The target is a DUF1844 domain-containing protein from Verrucomicrobiota, possibly a single domain of it.

Target sequence: MAEVQKDTIGSREDTLRFLDLVGLFSTQGMMALGKLANPATGKAEKNLAAAQLFIDMLDMLERKTRNNLTADEAKVLRSALTDLRLMFVEESKASTEPSKSEAQETGTNETKVRFQKKYD

Starting nanobody, numbered sequentially along the chain: QVQLVESGGGSVQAGGSLRLSCAASGYVVVIDALGWFRQAPGKEREGVAALRRGDGRTYYADSVKGRFTVSLDNAKNTVYLQMNSLKPEDTALYYCAASYIASDRPLDPSSYDYWGQGTQVTVSA

Backbone model:
Amino acid sequence: MAEVQKDTIGSREDTLRFLDLVGLFSTQGMMALGKLANPATGKAEKNLAAAQLFIDMLDMLERKTRNNLTADEAKVLRSALTDLRLMFVEESKASTEPSKSEAQETGTNETKVRFQKKYD
Amino acid sequence: QVQLVESGGGSVQAGGSLRLSCAASGYVVVIDALGWFRQAPGKEREGVAALRRGDGRTYYADSVKGRFTVSLDNAKNTVYLQMNSLKPEDTALYYCAASYIASDRPLDPSSYDYWGQGTQVTVSA
């Protein structure tokens, strides 16, 4: 199998800008999931409707760029989507069972641990 | 966009130790490569240590192997360089660097797109 250099779809600058865009939407998704503080307010506020919109935007980006990304670009985008979808499910459960889940959940790091493990 | 801020530099006598920190902010979730570089006056910037976030692999220049250790605290998005048994030839401005994509040349400065301002390490004889 011939291995073509994975940066043939434009300049390094374009790869950087694409991944900046993925990073922007991922960061906005994380803020909407309550996982990062909003720099303007200093607060981490959960808004699941907004989180779903940022996930949907990344999902649309994946579909519209399919077969036009380097392997590395596709991996970063796919990994971001996987992580956000997992966290969305966990935060959706926490929102529907707030008192019981908070009282029982001492393993507050399960999504965080899975995220770290995925990159390791 | 990723911002990197180094700290922990200073002056130390030969044989001493220092720990450098590099706090990353911005789109840190998508960073896969982190590295430490240094530049002495009149010399080119050279790779010291690097870490691939995805599999945790670490890389070291031969000149620092066994003395320096790179590590990452994912919860704080902070990469560390523990420098032991310091020598005068370790005197340099130390830079933290990051990339969204890990390279097969992790100690090459061209593999990195984001850079900190540097922190000075001075090792006296």

All structures and outcomes here come from computational prediction and assessment of the interface, not from measurement.

## Trial 1: Tyr27Gly

Q: What happens when Tyr27Gly removes an aromatic side chain from the binder's CDR1?

A: Predicted affinity is higher. Tyr27 lay against the target's Asp20, Gly23 and Leu24, whereas glycine only grazes Gly23, Leu24 and Thr27. The pose shifts, and binder Gln1 loses its backbone hydrogen bond to target Asp20. Removing the ring may let the loop settle better against the helix. This design becomes the incumbent, the best so far and the base for the next swap.

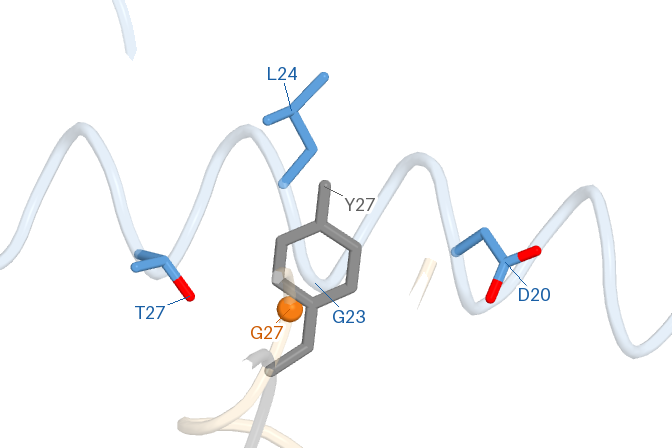
Tyr27Gly near target Asp20, Gly23, Leu24 and Thr27, with the old side chain gray, the new residue orange and the target blue. Dashes in these pictures mark polar contacts in a single prediction; a bond that most other predictions lack is treated as absent in the text.

## Trial 2: Val29Tyr

Q: How does Val29Tyr, also in CDR1, fare?

A: The modelled interaction gets stronger. Tyrosine keeps valine's packing against target Ser26, Thr27 and Met30 and adds a backbone hydrogen bond to Thr27. It also reaches target Asp83, both packing and hydrogen bonding there. A long side chain with a polar tip appears to suit this site, and Tyr29 joins the incumbent.

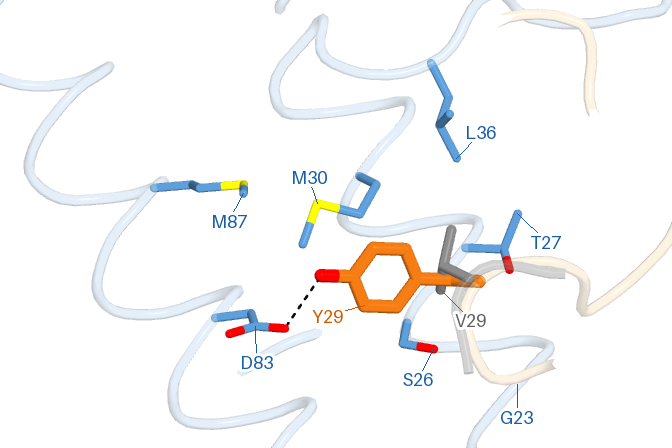
Val29Tyr with target residues including Ser26, Thr27, Met30 and Asp83.

## Trial 3: Arg52Lys

Q: Does exchanging positive side chains in CDR2, with Arg52Lys, matter?

A: Predicted affinity is about the same. Neither residue makes lasting contact with the target, so the incumbent keeps Arg52.

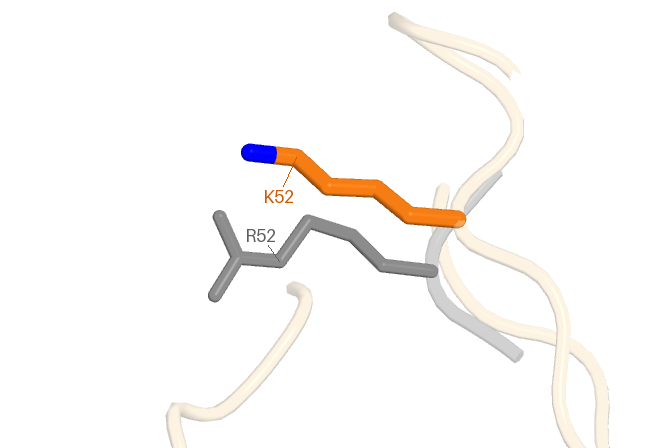
Arg52Lys, with no target residue close enough to draw.

## Trial 4: Tyr100Phe

Q: What follows when Tyr100Phe removes a hydroxyl from CDR3?

A: The design is less likely to bind, by the model. Tyr100 rests on target Leu16, Leu19 and Asp20 and hydrogen bonds to Asp20. Phenylalanine still meets Leu19 and Asp20 but loses the bond and the Leu16 contact. The hydroxyl seems to matter, and tyrosine stays.

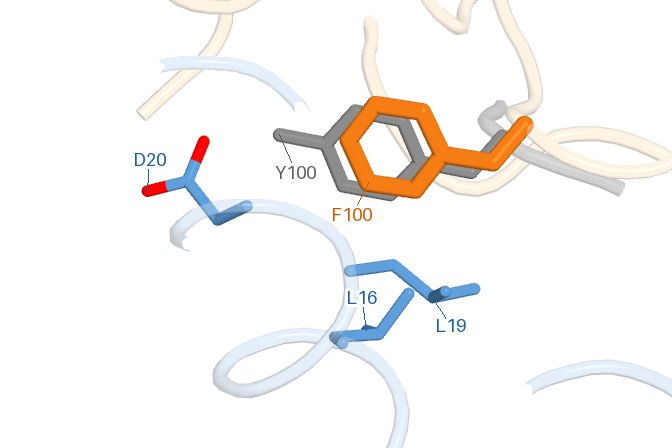
Tyr100Phe beside target Leu16, Leu19 and Asp20.

## Trial 5: Tyr114His

Q: What does Tyr114His do at the end of CDR3?

A: The modelled interaction holds roughly steady. Tyr114 hydrogen bonds to target Asp20, which histidine only brushes, while binder Val30 gains contact with target Val22. Either that bond contributes little or the new packing offsets its loss. The incumbent retains Tyr114.

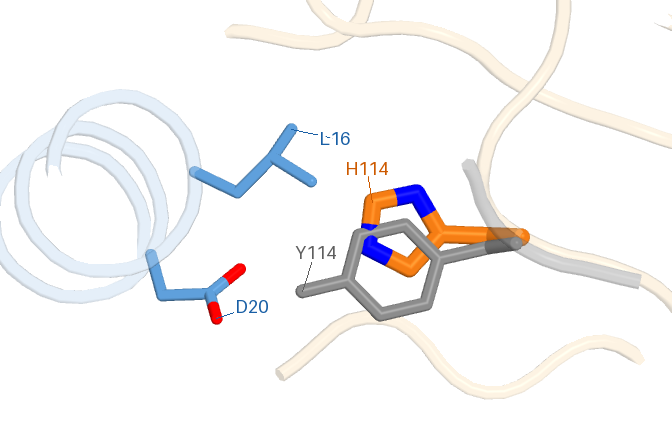
Tyr114His beside target Leu16 and Asp20.

## Trial 6: Tyr100Asn

Q: How does a smaller polar side chain, from Tyr100Asn, compare?

A: Predicted affinity is much lower. Asparagine touches only target Leu19, giving up Leu16 and the hydrogen bond and packing at Asp20. Binder Ile101 also loses its contact with Leu19. Polarity without the ring's reach and surface is apparently insufficient, and the swap is dropped.

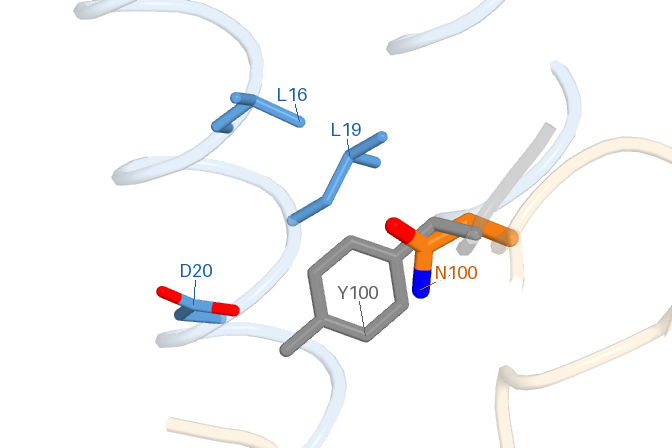
Tyr100Asn beside target Leu16, Leu19 and Asp20.

## Trial 7: Val30Tyr

Q: What is the effect of an aromatic ring at this CDR1 position, with Val30Tyr?

A: By the model, the design is far less likely to bind. Val30 sits against target Gly23 and Val76. The tyrosine variant cannot be placed reliably, so its contacts offer no explanation, though the ring may simply be too bulky. Valine remains.

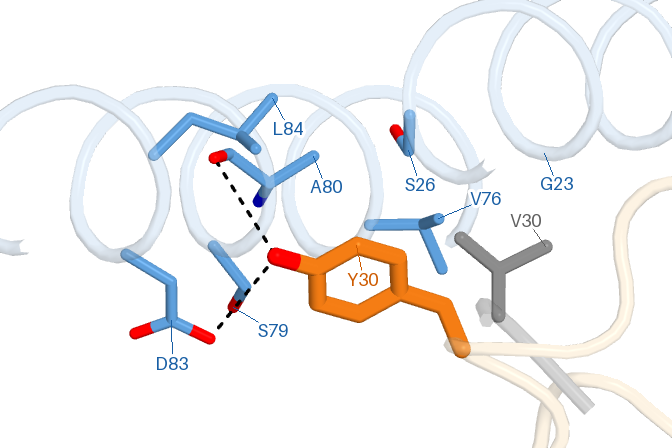
Val30Tyr with target residues including Gly23, Val76 and Asp83.

## Trial 8: Val30Leu

Q: What about the aliphatic swap Val30Leu?

A: The modelled interaction gets weaker. Leucine keeps the contacts with target Gly23 and Val76 and adds Val22, so contacts alone do not explain the decline. Its shape, branching farther from the backbone than valine's, may fit less comfortably. The incumbent stands.

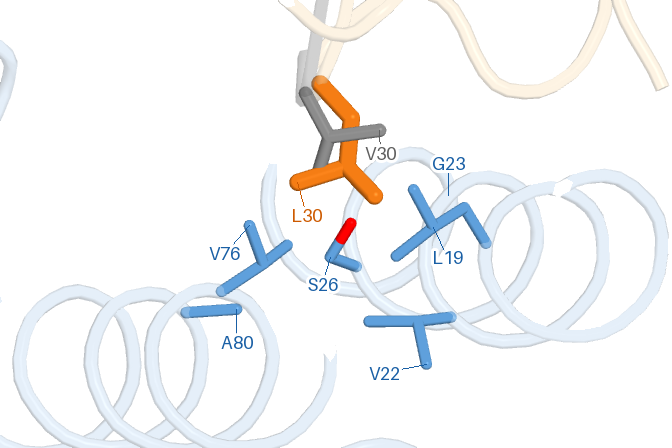
Val30Leu with target residues including Val22, Gly23 and Val76.

## Trial 9: Gly27Asn

Q: What comes of giving this CDR1 position a side chain again, through Gly27Asn?

A: Predicted affinity is lower. Where glycine only skimmed the helix, asparagine presses on target Gly23 and hydrogen bonds to the backbone of target Asp20. However, the pose moves, and binder Val28 loses its backbone hydrogen bond to target Thr27. As with tyrosine, a side chain here seems to interfere with the loop's seating. Gly27 is kept.

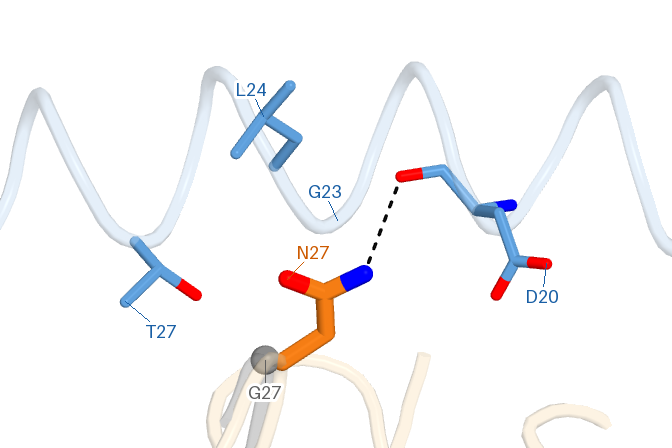
Gly27Asn near target Asp20, Gly23, Leu24 and Thr27, with the old binder laid onto the new pose.

## Trial 10: Val28Asp

Q: How does the interface respond to a negative charge in CDR1, from Val28Asp?

A: The modelled interaction gets much weaker. Val28 makes a backbone hydrogen bond to target Thr27, but aspartate hardly reaches that residue. The pose changes, and binder Tyr29 no longer packs against target Asp83. Even a backbone bond can depend on the side chain, perhaps through its influence on loop shape. Val28 stays.

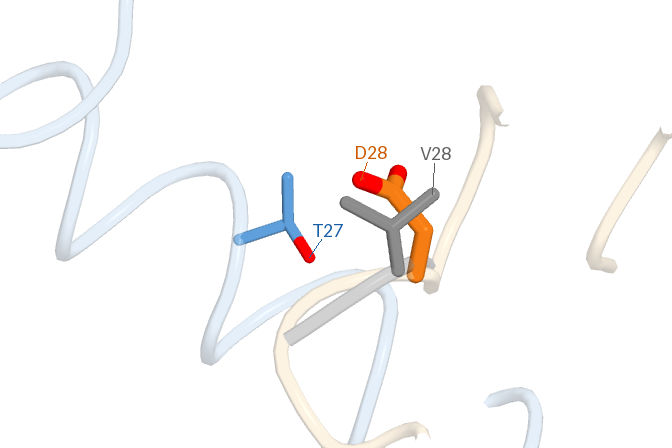
Val28Asp beside target Thr27.

## Trial 11: Val30Ile

Q: What does the extra carbon of Val30Ile do?

A: The design is more likely to bind, by the model. Isoleucine keeps valine's contacts with target Gly23 and Val76 and extends to Leu19 and Val22. Unlike leucine, it preserves valine's branch next to the backbone, which plausibly lets it fill more of this hydrophobic patch without strain. Ile30 enters the incumbent.

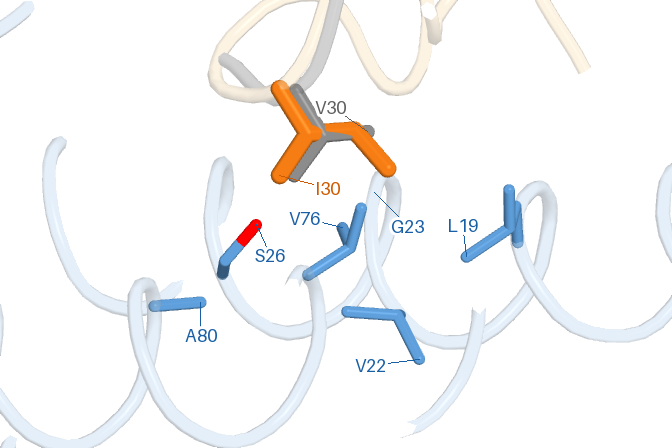
Val30Ile with target residues including Leu19, Val22, Gly23 and Val76.

## Trial 12: Ser110Glu

Q: Does adding an acid to CDR3 with Ser110Glu change anything?

A: Predicted affinity hardly moves. Neither serine nor glutamate engages the target consistently, and the incumbent keeps Ser110.

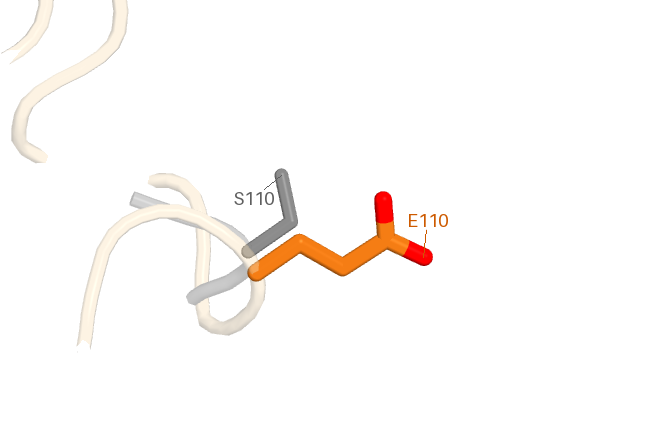
Ser110Glu, with no target residue within drawing range.

## Trial 13: Tyr100Ser

Q: What happens when Tyr100Ser keeps a hydroxyl but removes the ring?

A: The modelled interaction weakens sharply. In this incumbent, Tyr100 packs against target Leu19 and Asp20 and hydrogen bonds to Asp20; serine merely grazes Leu19 and Val76. Binder Tyr114 gains packing against Asp20, but binder Gln1 loses its backbone bond there, which the incumbent had regained. The hydroxyl probably needs the ring to position it, and Tyr100 remains.

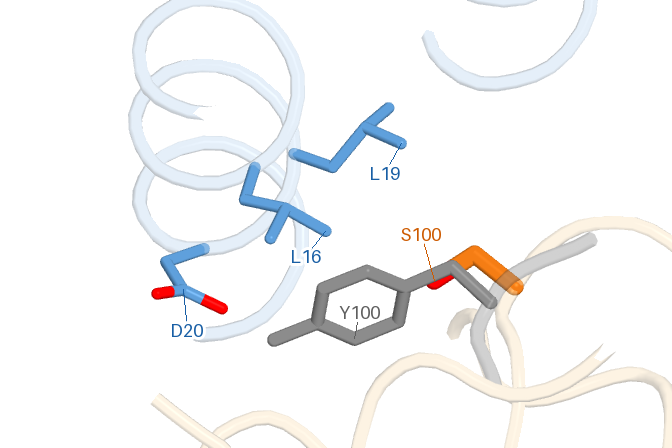
Tyr100Ser beside target Leu16, Leu19 and Asp20.

## Trial 14: Asp55Glu

Q: What results from lengthening an acidic CDR2 side chain with Asp55Glu?

A: The design is about as likely to bind as before, by the model. Neither acid finds a steady partner on the target, so Asp55 is left in place.

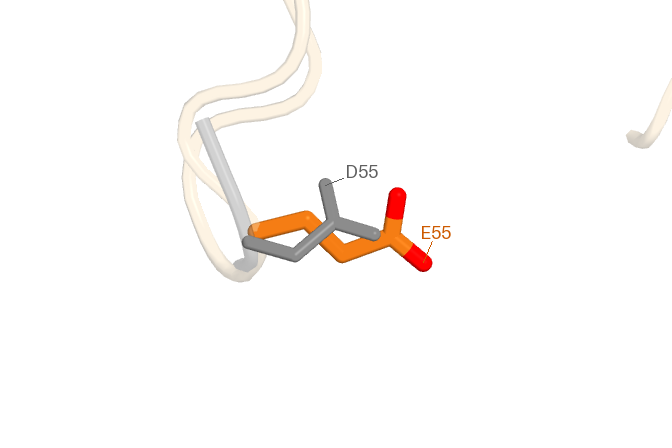
Asp55Glu, with no target residue near enough to show.

## Trial 15: Tyr100Pro

Q: How does the rigid, nonpolar ring introduced by Tyr100Pro perform?

A: Predicted affinity is far lower. Proline lies against target Leu16 and Leu19 but loses tyrosine's packing and hydrogen bond at Asp20. Binder Gln1 also loses its backbone bond to Asp20. Contact with the leucines seems unable to compensate, and proline may constrain the loop too. The swap is set aside.

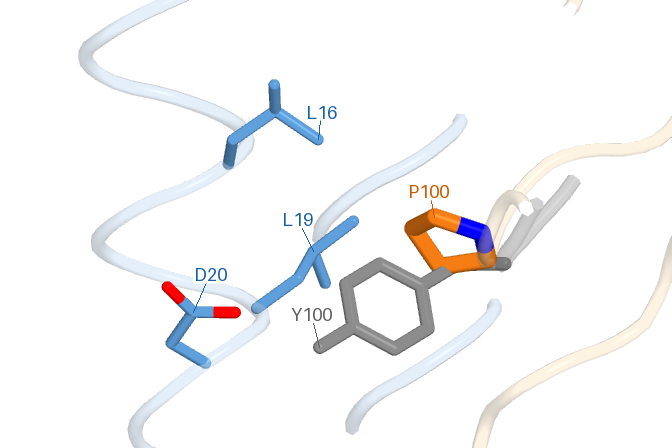
Tyr100Pro beside target Leu16, Leu19 and Asp20.

## Trial 16: Arg53Lys

Q: What difference does Arg53Lys make in CDR2?

A: The modelled interaction is essentially unchanged. Neither side chain holds a contact with the target, and Arg53 stays.

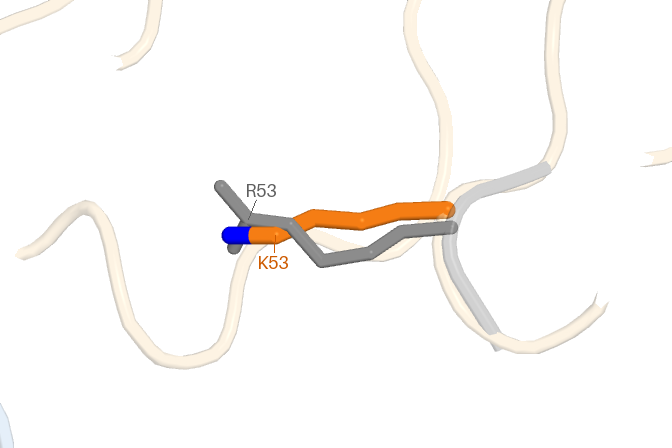
Arg53Lys, with no target residue close enough to appear.

## Trial 17: Ile30Arg

Q: What happens when Ile30Arg puts a long, charged side chain in CDR1?

A: The model makes this design much less likely to bind. Arginine keeps target Gly23 and Val76 but trades Leu19 and Val22 for Ser26, Ser79 and Ala80, hydrogen bonding to Ser79 and forming a salt bridge with Asp83. Meanwhile, binder Tyr29 loses its packing and bond to Asp83, and binder Gln1 loses its backbone bond to target Asp20. The new polar contacts apparently cost more than they supply. Ile30 is retained.

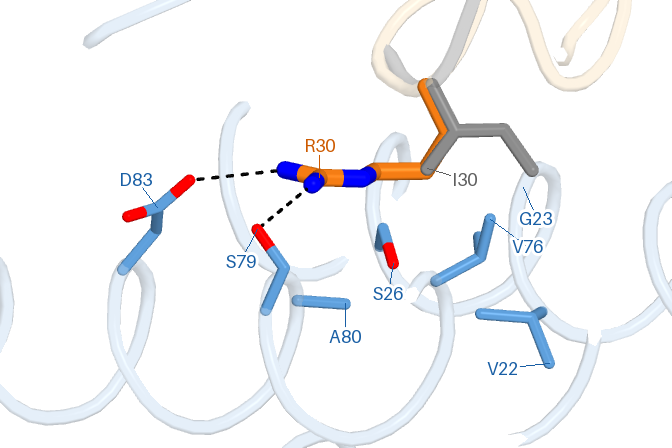
Ile30Arg with target residues including Gly23, Val76, Ser79 and Asp83.

## The overall best

The best design is Tyr27Gly/Val29Tyr/Val30Ile. Its predicted affinity is much higher than that of the starting nanobody, and its interface is modelled with confidence.

Final sequence: QVQLVESGGGSVQAGGSLRLSCAASGGVYIIDALGWFRQAPGKEREGVAALRRGDGRTYYADSVKGRFTVSLDNAKNTVYLQMNSLKPEDTALYYCAASYIASDRPLDPSSYDYWGQGTQVTVSA

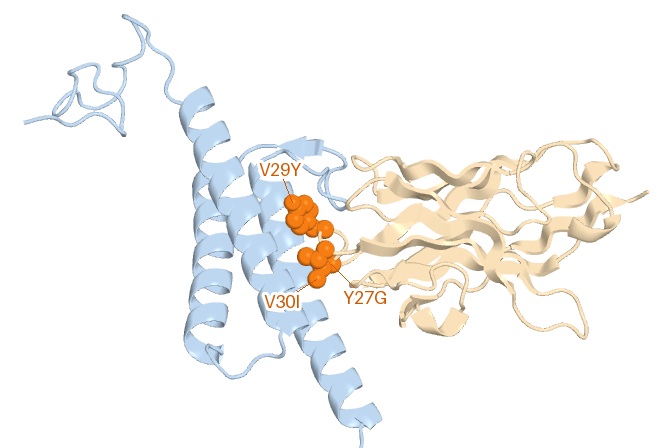
The whole final complex, with the target pale blue, the binder pale orange and the side chains that differ from the start as orange spheres.

## What this target wants

The predictions favor a binder that grips the target's helices through CDR1 and CDR3. In CDR1, they favor glycine at 27, valine over aspartate at 28 for the backbone bond to target Thr27, and tyrosine at 29 to span target Met30 and Asp83. Position 30 does best with the compact, hydrophobic isoleucine, nestled against target Leu19, Val22, Gly23 and Val76.

In CDR3, they favor tyrosine at 100, whose ring covers target Leu19 and whose hydroxyl reaches Asp20. Binder Gln1 and Tyr114 also bond to Asp20, although histidine is tolerated at 114. Binder Ile101 rests on target Leu19 and Asp72, and binder Asp113 on target Leu16, but neither was varied.

The predictions disfavor tyrosine or asparagine at 27, aspartate at 28, leucine and especially tyrosine or arginine at 30, and every replacement tried at 100. The swaps at 52, 53, 55 and 110 make little computed difference. A new contact is not necessarily a gain, particularly when it displaces those of neighboring residues.